Designing a minibinder against translation initiation factor IF-1

The starting design is a 75-residue minibinder that lays two helices against translation initiation factor IF-1 from Rickettsia bellii. All structures and binding effects here are computed rather than measured, and may be mistaken.

Target sequence: MSKDDLIQFTGTVIELAPNATFRVKLENGHVIIAHTAGRMRKNRIRILLGDKVTVEMTPYDLTKGRVILRHQS

Starting design: NPEIRNLRRRIRRWKRIIRHYKRKLALYKRLAARTPERPSQPAINAATSAMMLRAARRKLRALRRALRRAIRAAQ

Co-folded model of the target and the binder:
């Protein structure tokens, strides 16, 4: 149900914050606050400044998202 | 048929989302035209609204295809 209302975008990590929280700048310059998905935490995937990521967002709140994939550089 | 009912509900929801972002895009385009800074925040907001609108239209098309398949499968 809730997954069907989600949209994915690509962005770049521009700030690291406590508790696995990040600021992510989307291609168009829009900045969101994102946290890692549970799957990424279980796999011990580290997110660093400058990483390209895929974020999952609800269309109802453009300020927040969830990091679901770290792209390899 | 619960699958068909669910798909119709989702289509209605995504139609509302599309209307919402069409309005935001128009608003932020007007604001960007009046804002001298480059890049301006309204221009970024317009681009974000356009990005969301494109994604929502893709979602709606996929849902309409799924609905047609579900209706055919129920015949």
């Amino acid at each position: 149900m809730s997954k069907d209302d989600l949209i994915q975008f690509t962005g770049t990590v521009i700030e690291l914050a406590p508790n696995a929280t990040f600021r992510v700048k989307l291609e168009n310059g829009h900045v969101i606050i994102a946290h890692t998905a549970g799957r990424m935490r279980k796999n011990r995937i580290r997110i660093l400044l400058g990483d390209k990521v895929t974020v999952e967002m609800t269309p109802y709140d453009l300020t927040k998202g969830r990091v679901i994939l770290r792209h390899q550089s | 048929n619960p699958e068909i009912r669910n798909l119709r509900r989702r289509i209605r929801r995504w139609k509302r989302i599309i209307r919402h972002y069409k309005r935001k895009l128009a608003l932020y385009k007007r604001l960007a035209a009046r804002t001298p800074e480059r890049p301006s925040q309204p221009a970024i907001n317009a681009a974000t609204s356009a990005m969301m609108l494109r994604a929502a239209r893709r979602k709606l098309r996929a849902l309409r295809r799924a609905l047609r398949r579900a209706i055919r499968a129920a015949q």

Residues belong to the binder unless marked as the target's. On helix 1, R10 and R13 form salt bridges with target D4 and D5, respectively. W14 rests against target D5, I7 and P59, I17 meets target P59 and Y60, and Y21 hydrogen-bonds to the backbone of target P59. On helix 2, M51, M52 and A55 cover a hydrophobic patch that includes the target's strand residues I7, F9 and L26. Each round modifies the best design so far, called the reference.

1. The replacement A47S adds a hydroxyl to a helix 2 alanine that touches target N28. The result is probably a better binder, and becomes the reference. Serine keeps the contact and adds a hydrogen bond to target N28, which M51 now also touches. A small polar side chain seems to suit this amide.

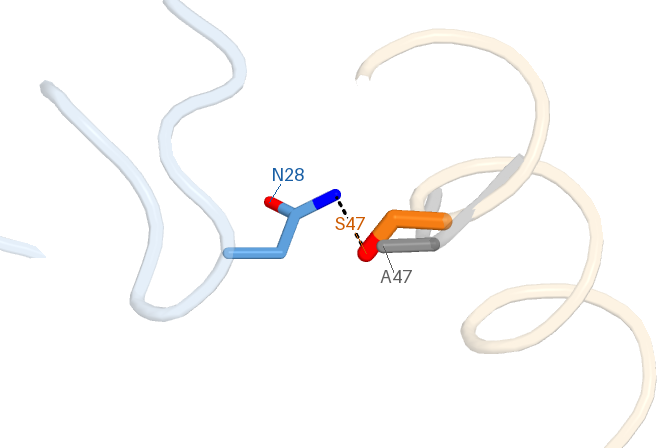
A47S beside target N28, with the old side chain gray, the new one orange and the target residue blue. Here and below, any dashes link polar atoms that lie close in one sampled model; the description keeps to bonds found in a majority of the models.

2. N6S/R38N/P39I changes helix 1, the connecting loop and helix 2, at positions without lasting target contact. With these in place, the binder is predicted to roughly match the reference, which stays. The new residues also remain off the target, while W14 loses target I7 and K59 loses a hydrogen bond to the backbone of target L6.

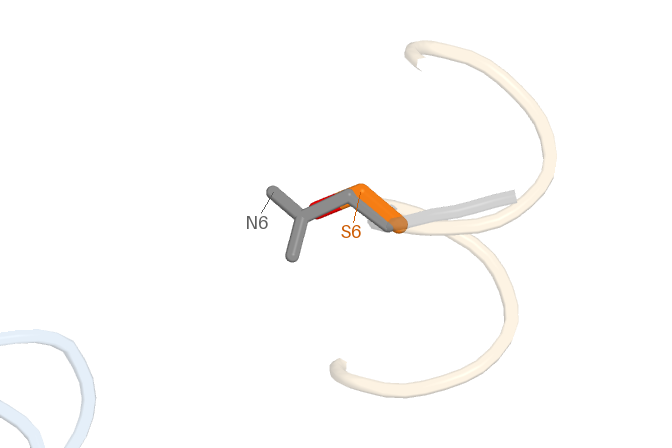
N6S, with no target residue near enough to draw.

3. L25K/A26K/R38N puts two lysines on helix 1 and repeats the loop replacement, all away from the interface. Under this variant, interaction with the target is expected to be slightly favoured, and all three are carried forward. None forms a steady contact. Lysine may suit exposed positions better than hydrophobic residues do, but the contacts do not explain the gain.

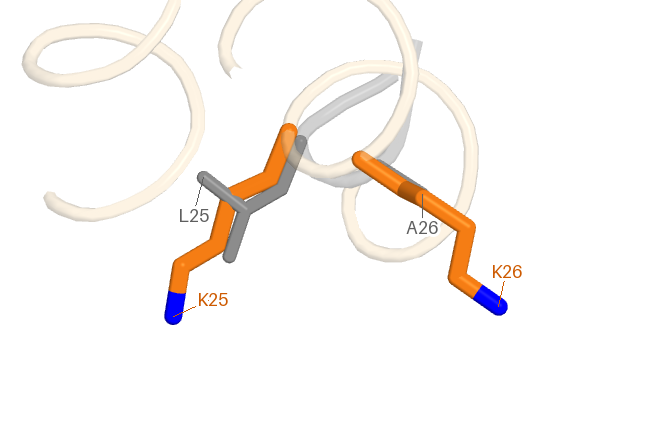
L25K and A26K, with no target residue close enough to show.

4. Y21L/P36A/T48V alters a noncontacting loop proline and two interface residues. Y21 bonds to the backbone of target P59 and touches target L62, while T48 hydrogen-bonds to target N28 and touches target H30. As far as predicted binding goes, the combination is highly detrimental and is dropped. L21 meets target P59 and V48 meets target H30 and L62, but neither side chain can hydrogen-bond. Losing the tyrosine's anchor may matter, though no replacement is isolated.

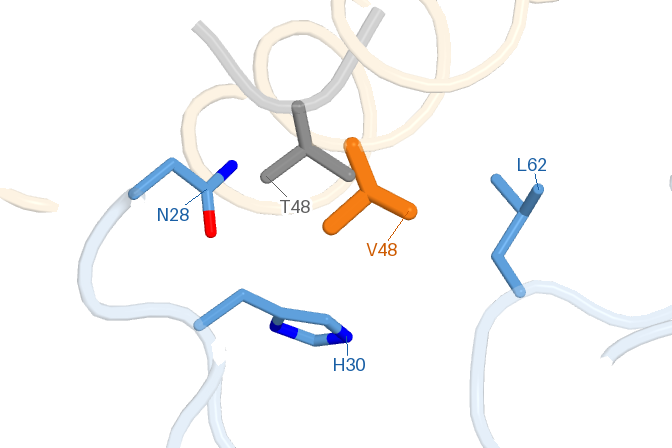
T48V among target N28, H30 and L62.

5. K59M removes a helix 2 lysine that hydrogen-bonds to the backbone of target L6. It makes modelled binding essentially no different, so the reference stands. Methionine only grazes target D4, L6 and I7. R10 loses its salt bridge while M52 gains target I7, suggesting that the lost polar contacts are dispensable or compensated.

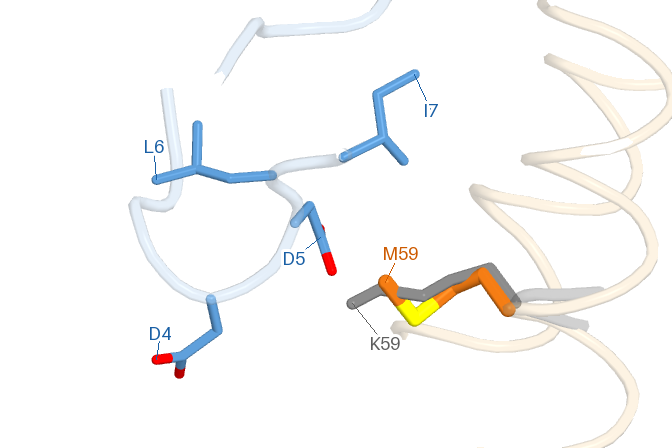
K59M beside target D4, D5, L6 and I7.

6. P39I/P42L/A43L replaces three residues early in helix 2, none in steady contact with the target. Think of it as a slight predicted upgrade to binding, which the reference adopts. The new side chains make no lasting contacts either. Proline lacks the backbone NH used in helical hydrogen bonds, so removing two may steady the helix.

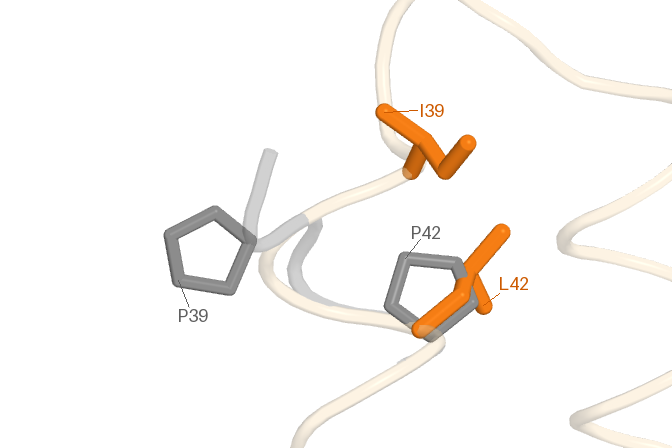
P39I and P42L, with the old binder overlaid on the new pose and no target residue near enough to draw.

7. R19K/Y21L/T48M changes the noncontacting R19 along with the hydrogen-bond partners of target P59 and N28. This is probably a far worse binder, and is set aside. M48 reaches target L26, H30, M57 and L62, but L21 touches target P59 without bonding, and W14 loses that proline. As in round 4, helix 1 may sit less securely without its tyrosine.

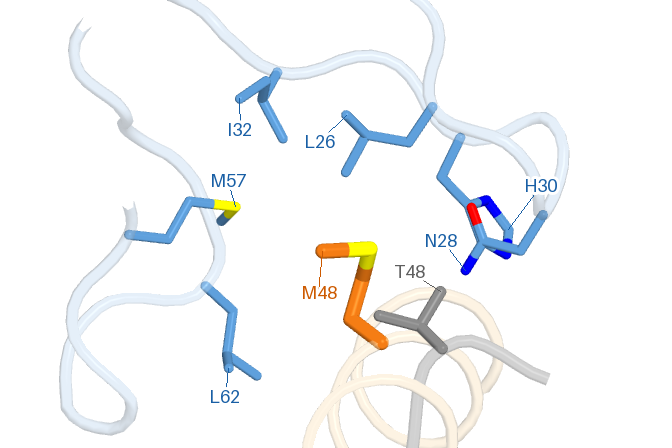
T48M among target L26, N28, H30, I32, M57 and L62.

8. R9N/R13L/T48H replaces R9, which brushes target D4, R13, which pairs with target D5, and T48, beside target N28 and H30. With these in place, the binder is predicted to fall far short of the reference, which stays. H48 retains the hydrogen bond to target N28, but S47 loses its own. L13 touches target Y60 and forms no salt bridge. The lost positive charges, the bulkier histidine or both could be responsible.

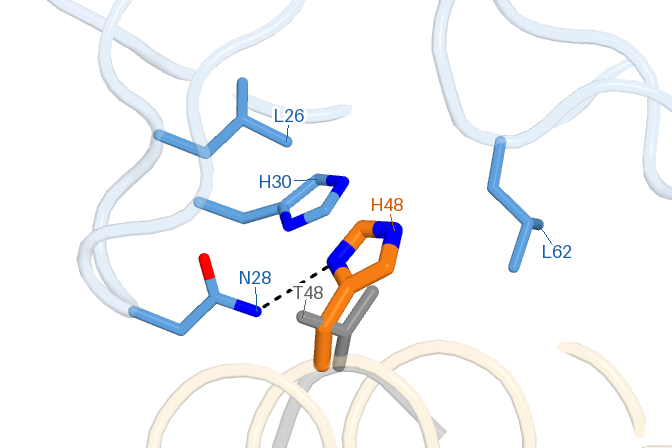
T48H among target L26, N28, H30 and L62.

9. Y21V/T48H/M51W shortens the residue bonded to target P59 and introduces rings at T48, beside target N28 and H30, and M51, against target F9, L26 and N28. Under this variant, interaction is expected to be strongly disfavoured, and it is discarded. No reliable bound arrangement emerges, so a lost anchor and crowding on helix 2 are only guesses.

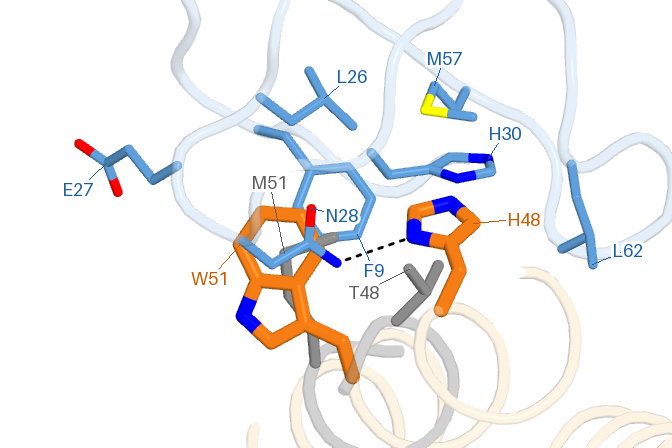
T48H and M51W with target F9, L26, E27, N28, H30, M57 and L62.

10. T48M alone replaces the threonine that bonds to target N28 and touches target H30. As far as computed binding goes, it is about neutral, and T48 stays. Methionine lies against target F9, L26 and H30, perhaps trading the hydrogen bond for hydrophobic contact. This points to Y21L as the likelier cause in round 7, since position 19 makes no steady contact.

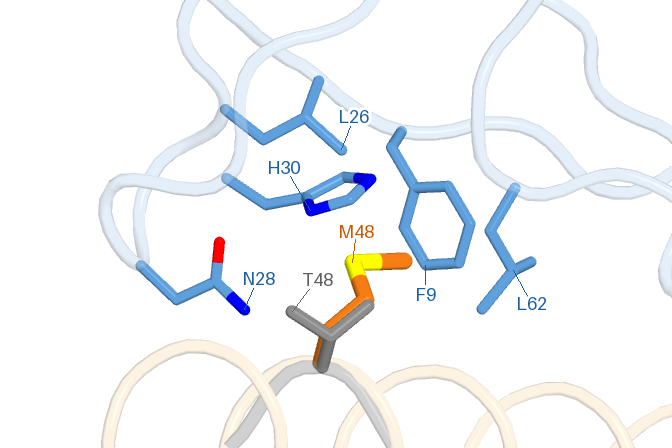
T48M with target F9, L26, N28, H30 and L62.

11. Y21L/K24Q/T48V again removes the hydroxyls bonded to target P59 and N28, and changes the noncontacting K24. It makes predicted binding much weaker and is not kept. L21 touches target P59, Q24 and V48 meet target L62, and R13 and W14 shift their packing from target D5 to D4. The new contacts apparently cannot substitute for the old, although Y21L and T48V remain unseparated.

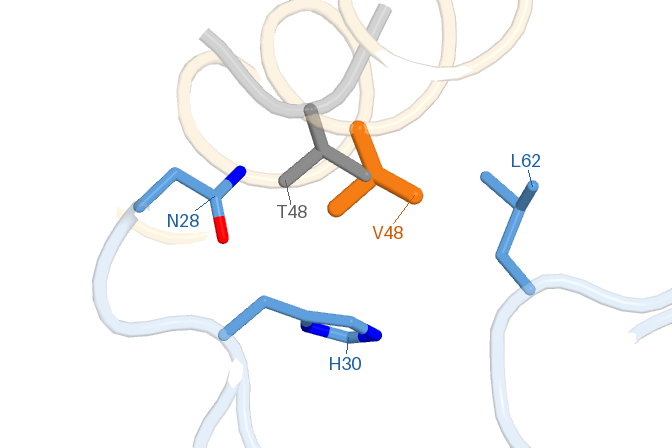
T48V beside target N28, H30 and L62.

12. W14R/T48F/M52F changes W14, on target D4, D5, I7 and P59, T48, on target N28 and H30, and M52, on target I7, F9, P59 and L62. Think of it as a large predicted downgrade, leaving the reference unchanged. The binder cannot be placed with confidence. A charge beside hydrophobic residues, or two rigid rings in limited space, might disrupt the fit.

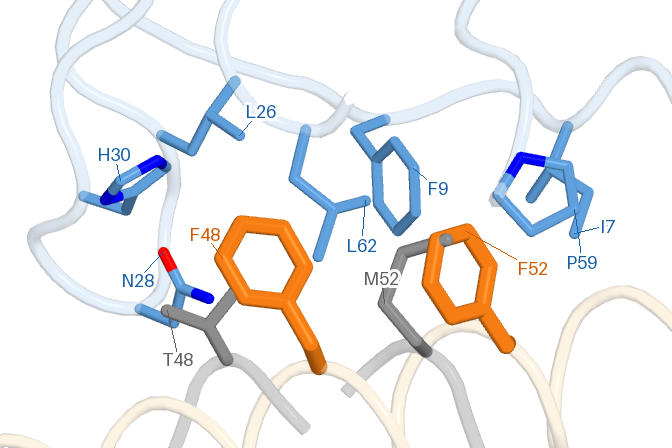
M52F and T48F with target I7, F9, L26, N28, H30, P59 and L62.

13. R13Y/M51E/A55W replaces the partner of target D5, the methionine over target F9, L26 and N28, and the alanine against target I7 and F9. It is probably a much poorer binder, and is dropped. Its placement is too uncertain to give contacts. Plausible costs include a lost salt bridge, a buried glutamate and too little room for tryptophan.

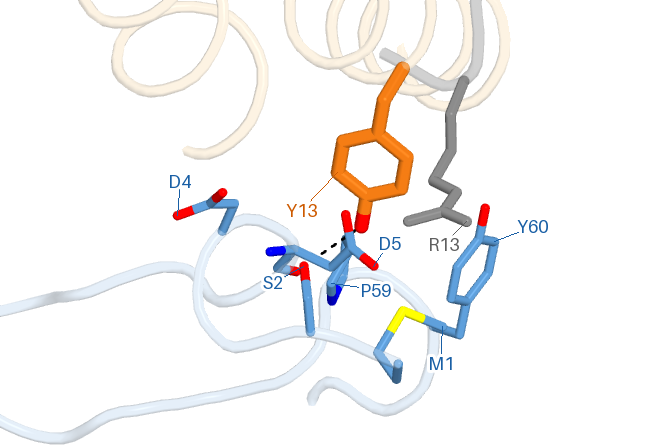
R13Y with target M1, S2, D4, D5, P59 and Y60.

14. K25L/K26R/K59M changes two noncontacting lysines and the one bonded to the backbone of target L6. With these in place, the binder is predicted to underperform the reference, which stays. M59 only skims target L6 and I7, and R10 loses target D4. K59M alone is neutral on an earlier reference, so the helix 1 replacements may contribute, consistent with round 3.

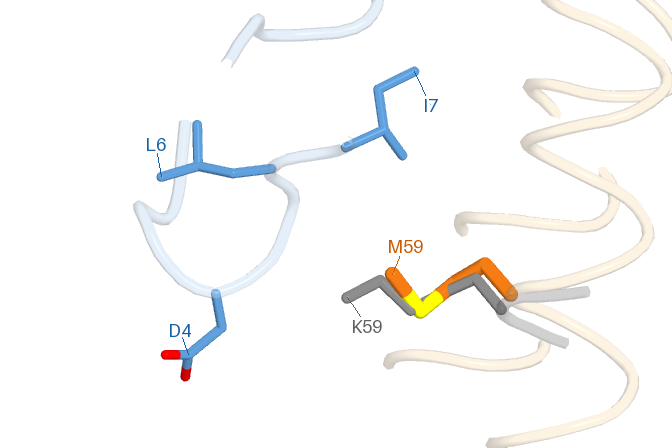
K59M near target D4, L6 and I7.

15. R13Y/I17K/S47T alters the salt bridge to target D5, the isoleucine against target P59 and Y60, and the serine bonded to target N28. Under this variant, interaction is expected to be heavily disfavoured, so the reference holds. No dependable complex is modelled. Lysine may suit the target's rings poorly, but the lost arginine or threonine's extra methyl could also matter.

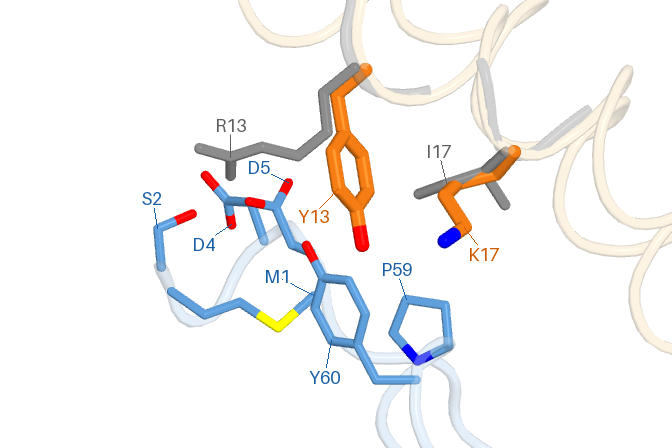
R13Y and I17K with target M1, S2, D4, D5, P59 and Y60.

16. R13H/S47T/M51S revisits the partners of target D5 and N28 and shortens the methionine covering target F9 and L26. For predicted binding, the combination is severely detrimental and is not adopted. Again the binder has no trustworthy placement. Mostly uncharged histidine may replace arginine poorly, and serine may leave the hydrophobic patch uncovered.

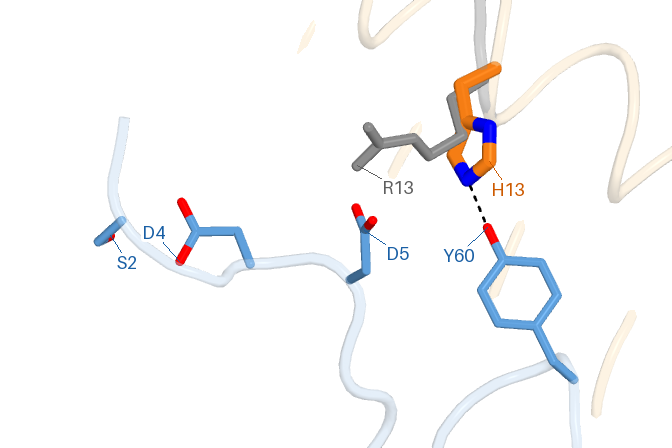
R13H with target S2, D4, D5 and Y60.

The best design is the one from round 6, carrying L25K/A26K/R38N/P39I/P42L/A43L/S47 in place of the starting residues, with S47 coming from the A47S replacement. It has a confidently modelled interface and is predicted to bind far better than the start.

Final design: NPEIRNLRRRIRRWKRIIRHYKRKKKLYKRLAARTPENISQLLINASTSAMMLRAARRKLRALRRALRRAIRAAQ

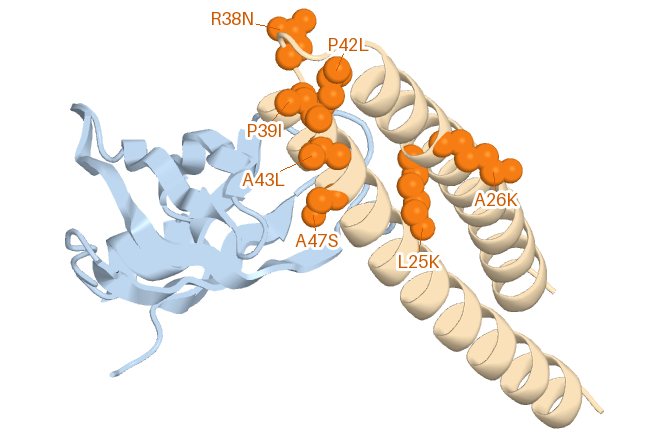
The final complex, with the target pale blue, the binder pale orange and side chains that differ from the start as orange spheres.

The predictions favour a hydrophobic centre with polar edges. W14, I17, M51, M52 and the small A55 cover target I7, F9, L26, P59, Y60 and L62. Around them, arginines at 10 and 13 meet target D4 and D5, tyrosine at 21 bonds to the backbone of target P59, and serine at 47 bonds to target N28. Only A47S shows a predicted gain on its own, while positions 48 and 59 each tolerate methionine. Away from the interface, the sets adding lysines to helix 1 and removing prolines from helix 2 are mildly favoured.

The predictions argue against combinations that remove Y21 or R13, or that put charges or bulkier rings into the hydrophobic centre. Those replacements always come in groups, so their individual costs remain uncertain.